# Minibinder variants against a Mesorhizobium LamG-like protein

A loop aspartate stands out at this site on the LamG-like jellyroll fold domain-containing protein from Mesorhizobium: its backbone hydrogen-bonds to the backbone of a 63-residue minibinder. All structures and binding outcomes described here are computed, and none is measured.

Target sequence: MMPGVAAQPLGGRSVFSPTVLADADYINEVYELAGSPVAAASIIDKPARIGVSGLEILNDDVDGVVAAIADYLALLLTLDWTVVIEWDELTTDGATYLLYLADVDDNHTFRIERSTAFTGLRVDAHEASFNTRNVEINTSHGPGVHKIAVTRTNDFLSISCDGSAVVTQVVAPISMNPMATASFGGDPTDQSYNGTFIRKVTLYAPLADIWLPALSA

Starting binder sequence: MKLLRSVNDWELYEARDSDGETVYDIYYNGKLANRFSDRELALLMFKAIEIEEEDMDEFRARR

This is the structural model for those sequences.
Amino acid sequence: MMPGVAAQPLGGRSVFSPTVLADADYINEVYELAGSPVAAASIIDKPARIGVSGLEILNDDVDGVVAAIADYLALLLTLDWTVVIEWDELTTDGATYLLYLADVDDNHTFRIERSTAFTGLRVDAHEASFNTRNVEINTSHGPGVHKIAVTRTNDFLSISCDGSAVVTQVVAPISMNPMATASFGGDPTDQSYNGTFIRKVTLYAPLADIWLPALSA
Amino acid sequence: MKLLRSVNDWELYEARDSDGETVYDIYYNGKLANRFSDRELALLMFKAIEIEEEDMDEFRARR
């Protein structure tokens, strides 16, 4: 059995701690780019509600919640990256999007979603004519705090939730239409929520699958 | 287009888009992985890639 990533230091972060590009910690209201504090971004479309449970996703937000800082948008709107999202779930009813990216016409989207009626999590990409990628973790999770790590690249899509073994889909490259918007917790064109709070969003350069279980644990 | 940096299979280029505007493109194995209009964001991401590639090279060499 191969030990996982160990906390034992080897003079840096090579084995234990991938480089964080950006971090939005809604619990502590700390926002960082490459380890340096940045000003909180405004939510252009709607006031954000941040409290003890994090960034609250509200049912009355038609356009969803835009990323907290502008530099997160620029990083998320490119093609290859790794994201870790920590969220708090009051109930398991309904559906929500932990992340929803779309081009200007909502013809190409990328979604990190919690499915209805199940505890399953799914990450997918849509092109106008069909869904081109689906990676699904059908894992039981009740209410409470959970964490998902997702690597998106031109060649594959990989996920791990709560430390799970990685699930990967290797498919033909997706369309590279420029993404124009990002939402946490909601779809800018379709309202859906169920008492979800985004606690923290962390961005990395695209990381190999071996990092994802540790990042989501 | 002009190569600015490289590490292993990764390359960072300065280039022009179809409107003639400067862009910064990161390639992995000859495929476009990231495109930025902001030079500093592109360099930030490429630095993170360099660190991870160096760490993985060290990890592999200990085998």

The aspartate is target D80, which pairs with A33 on the binder's fourth strand. The binder's helix lies across target L21, L33 and A205 and continues toward the target loop spanning S14 to T19. Each step mutates the current lead, the best design up to that point.

## The fourth strand and the helix

Step 1 introduces A33N and F36D, with a large predicted loss. In the starting strand, A33 pairs with target D80 and F36 rests against target L75 and T78. The variant cannot be placed reliably. Putting a charge where an aromatic ring meets a leucine is plausibly costly, although the mutations are not separated.

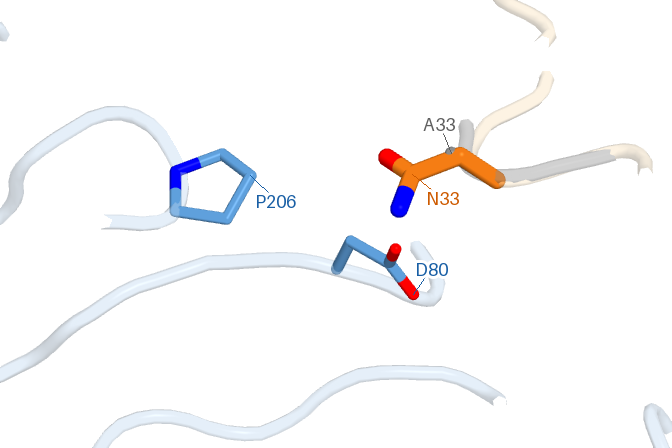
A33N is overlaid on the earlier pose near target D80 and P206, with the old side chain gray, the new one orange and target residues blue. These views use one predicted model apiece and draw its polar contacts as dashes; only those that persist from model to model count as bonds in the text.

With L41I and R62L in step 2, computed binding falls sharply. Helix residue L41 originally contacts target L33 and D71, while R62 only grazes target L10. No dependable complex emerges. Isoleucine branches closer to the backbone than leucine and may fit poorly, but R62L could also contribute.

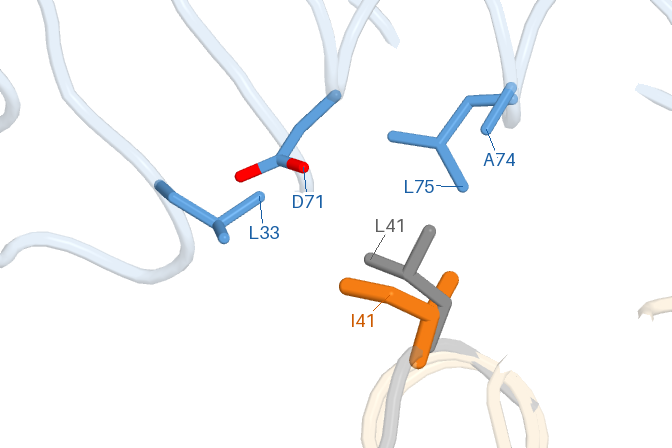
L41I is overlaid on the earlier pose beside target L33, D71, A74 and L75.

Step 3, F36W with D55Q, is predicted to weaken binding greatly. It enlarges the strand's ring at target L75 and T78 and removes a helix charge beside target S14. Crowding by tryptophan is possible, but the variant's placement is too uncertain to show it. The starting design remains the current lead.

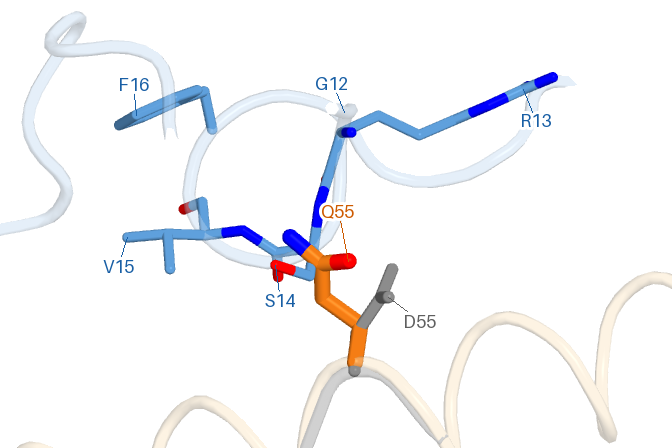
D55Q is overlaid on the earlier pose alongside target G12 to F16.

Step 4 combines D55E and R60Y for a predicted gain. Helix position 55 exchanges its contact with target S14 for packing against target F16 and W211, suggesting that glutamate's extra methylene helps it reach these rings. Position 60 makes no steady contact before or after, though its contribution cannot be excluded. Elsewhere, binder L32 loses contact with target L79, and binder L44 with target L33. Both mutations carry forward.

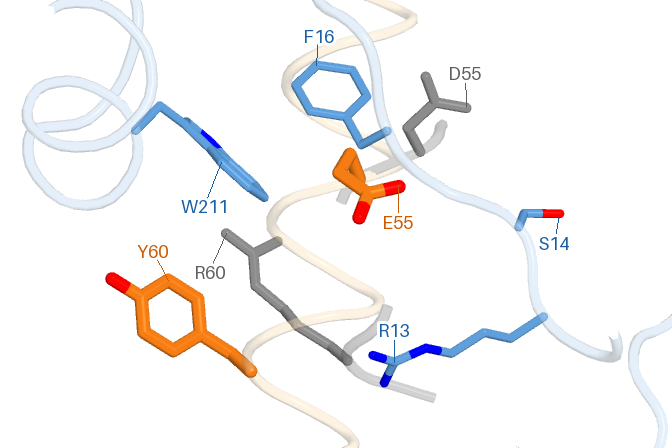
D55E and R60Y appear with target R13, S14, F16 and W211.

## Central packing and the neighboring strands

In step 5, N34Y and L44V bring a large predicted loss against the current lead. The strand's N34 amide hydrogen-bonds to target T78 and the backbone of target D80, while helix residue L44 covers target L21 and A34. The variant has no reliable pose. Tyrosine probably cannot reproduce the amide's geometry, and valine has less reach than leucine.

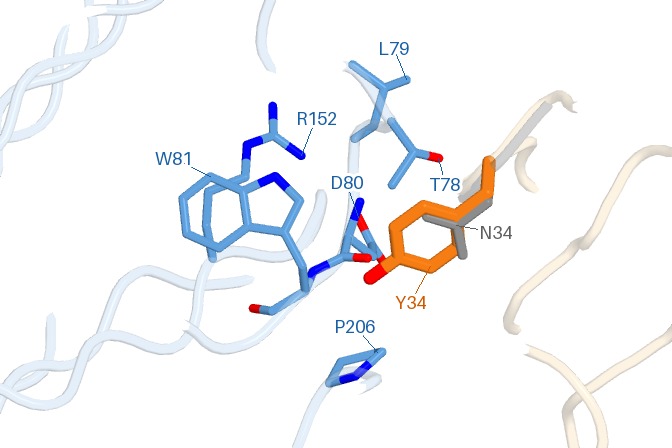
N34Y is overlaid on the earlier pose near target T78, L79, D80 and W81.

Step 6 pairs W10L with L41W, and computed binding drops steeply. In the current lead, W10 on the second strand lies against target P206, and L41 meets target D71. Aromatic rings often stack well on proline, so either losing that ring or adding bulk to the helix could explain the lack of a well-defined complex.

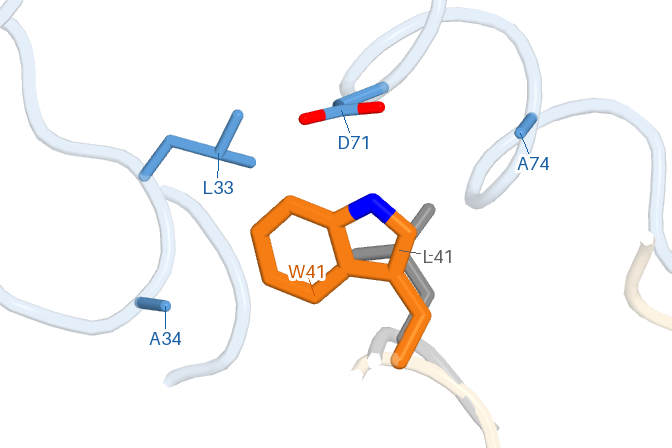
L41W is overlaid on the earlier pose among target L33, A34, D71 and A74.

L41Y and I51L, in step 7, are predicted to weaken binding substantially. Binder I51 only brushes target F16 and T19, so suspicion falls on the ring replacing L41 beside target D71. Without a trustworthy pose, this remains an inference.

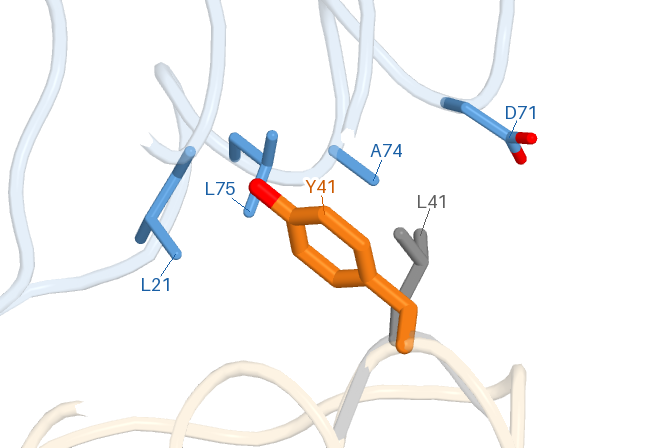
L41Y is overlaid on the earlier pose near target L21, D71, A74 and L75.

## The helix and the target loop around T19

Step 8 introduces E52D and F59L, and computed binding goes up. Binder E52 lies against target L207, whereas D52 contacts target F16, P18 and T19 and hydrogen-bonds to both the side chain and backbone of that threonine. Position 59 moves from target I210 to target V15 and F16, a nonpolar pair suited to leucine.

The pose also shifts. Binder N34 gains a hydrogen bond to the backbone of target L79 and packing against target D80, and binder L41 reaches target L75. Binder L32 loses a backbone hydrogen bond to target N154, and binder M56 leaves target I210. The smaller side chains may let the helix settle against the loop, though neither can be credited alone. Both join the current lead.

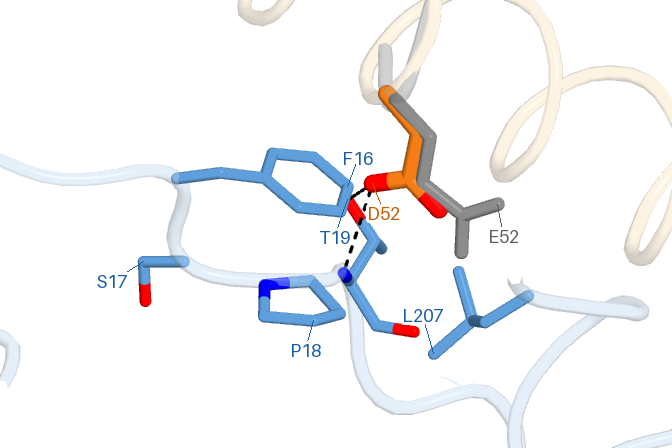
E52D is shown with target F16 to T19 and L207, with the old binder laid onto the new pose.

D52S and R62P give a large predicted loss in step 9. The binder adopts a different pose, in which S52 touches target L21 and the hydrogen bonds from position 52 to target T19 are gone. Serine may be too short to preserve them. Position 62 has no steady contact in either form, but proline could disturb the end of the helix.

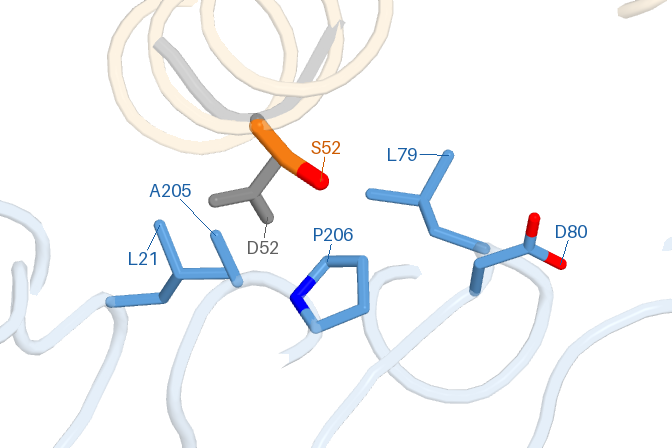
D52S is shown with target L21, L79, D80, A205 and P206, with the old binder laid onto the new pose.

Step 10 combines F36W with D52F and sends computed binding far down. In the resulting, different pose, position 36 trades target L75 and T78 for target D71 and Y72. Position 52 leaves the loop for target L21, L79, A205 and P206. Phenylalanine cannot supply aspartate's side-chain hydrogen bonds, and the new packing apparently does not compensate.

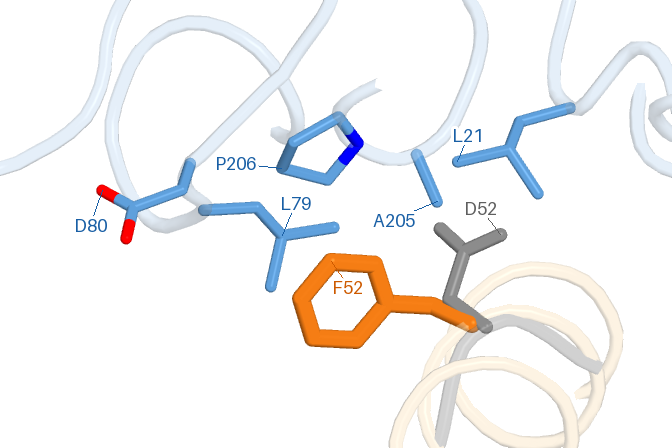
D52F appears with target L21, L79, A205 and P206, with the old binder laid onto the new pose.

## The strand edge and the adjacent helix face

In step 11, N34E with R62K is predicted to weaken binding severely. Binder N34 hydrogen-bonds to target T78 and the backbones of target L79 and D80, while R62 has no steady partner. The variant yields no convincing complex. Glutamate is longer, lacks the amide's hydrogen-bond donor and would bring negative charge near target D80, making it the likelier cause.

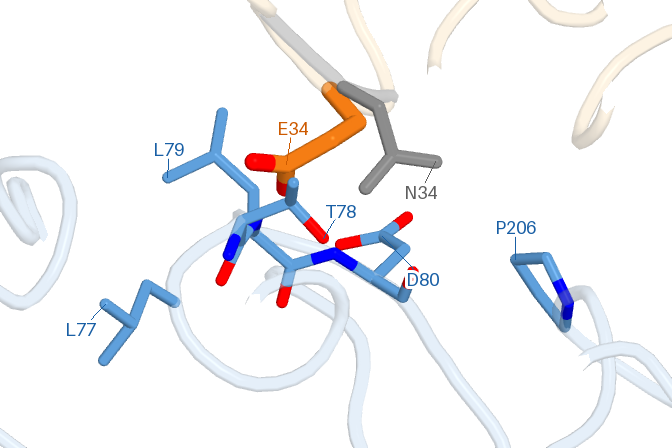
N34E is overlaid on the earlier pose beside target L77 to D80 and P206.

Step 12, L41A with I49Y, produces a large predicted loss. These helix positions contact target L75 and A205, respectively, in the current lead. Alanine may leave a gap and tyrosine may crowd its neighbors, but no reliable pose is available to distinguish these effects.

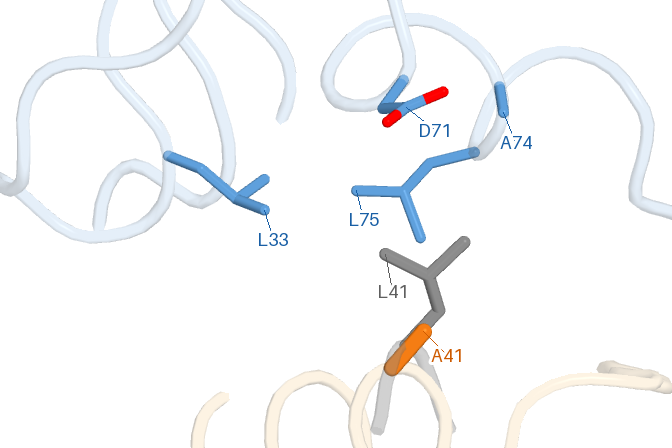
L41A is overlaid on the earlier pose near target L33, D71, A74 and L75.

With A33N and I51T in step 13, computed binding goes down. Binder N33 still touches and hydrogen-bonds to target D80, but the backbone-to-backbone pairing made by A33 disappears. On the helix, T51 only skims target T19, against which I51 is packed. Either change could matter. Because A33N is compatible with a defined complex here, F36D may be the more disruptive mutation of step 1, although the backgrounds differ.

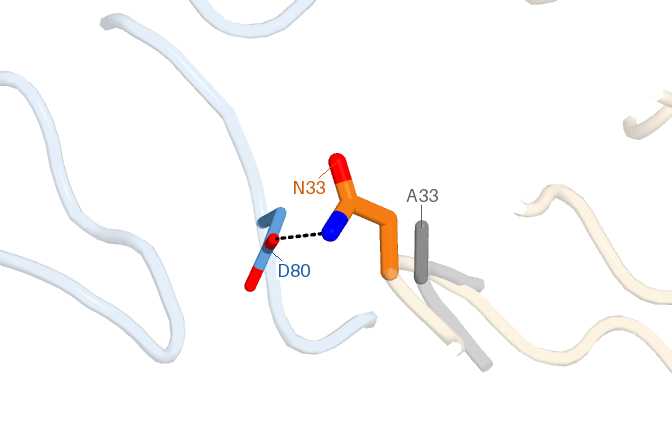
A33N is shown beside target D80.

Step 14 introduces K31N and M45Y, which are predicted to weaken binding greatly. The strand's K31 forms a salt bridge with target D155, which the shorter, neutral N31 hardly reaches. On the helix, Y45 keeps methionine's contact with target L21, adds target A205 and P206, and hydrogen-bonds to the backbone of target D80. Binder Y60 also gains target A7, while binder L44 loses target L21. The lost salt bridge and disturbed packing plausibly outweigh the additions.

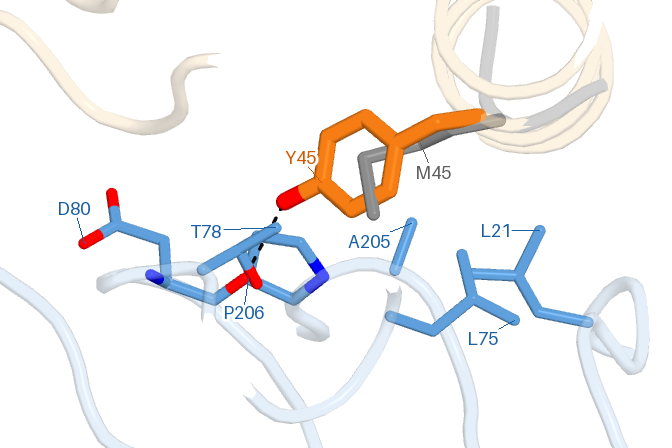
M45Y is shown among target L21, L75, T78, D80, A205 and P206.

N34G and R35N, in step 15, lead to a large predicted loss. Glycine removes the amide that engages target T78, L79 and D80, and it may loosen the strand. Binder R35 makes only glancing contact with target T78, so N34G is the more probable cause, though the variant's placement is unresolved.

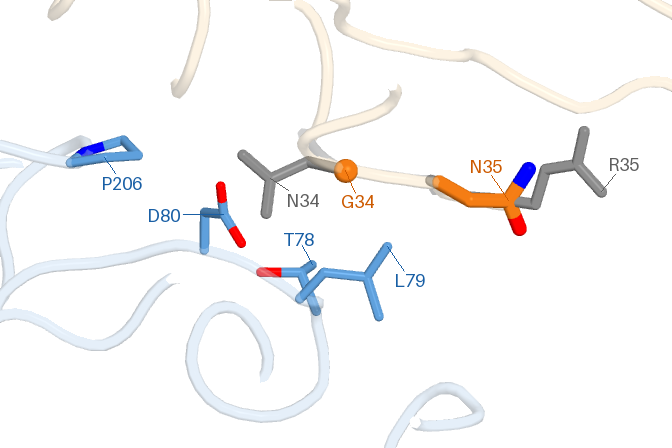
N34G and R35N are overlaid on the earlier pose near target T78, L79, D80 and P206.

## The whole interface

The best design overall carries E52D, D55E, F59L and R60Y, from steps 4 and 8, and shows a large predicted gain over the start. In its confidently modelled interface, binder E55 contacts target F16 and hydrogen-bonds to the backbone of target S17, while binder M56 and Y60 both meet target W211.

Final binder sequence: MKLLRSVNDWELYEARDSDGETVYDIYYNGKLANRFSDRELALLMFKAIEIDEEEMDELYARR

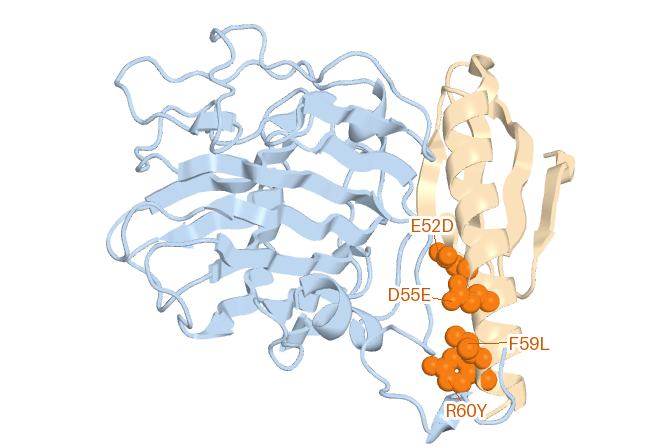
The final complex shows the target in pale blue and the binder in pale orange, with side chains that differ from the start as orange spheres.

The predictions favor a binder that combines a precisely bonded strand with a closely fitted helix, although paired mutations make each positional preference an inference. On the fourth strand, they favor a long, positive side chain at 31 for target D155, alanine at 33 with its backbone paired to target D80, a short amide at 34, and phenylalanine at 36 against target L75 and T78. Binder W10 supplies a ring for target P206.

On the helix, they favor leucine at 41 and 44 and nonaromatic, nonpolar side chains at 45, 48, 49 and 51. Farther along, aspartate at 52 bonds to target T19, while glutamate at 55, methionine at 56 and leucine at 59 gather around target F16. The predictions argue against resizing or rebranching position 41, replacing the hydrogen-bonding groups at 34 or 52, putting negative charge or extra bulk at 36, and giving up the salt bridge at 31 for more packing elsewhere.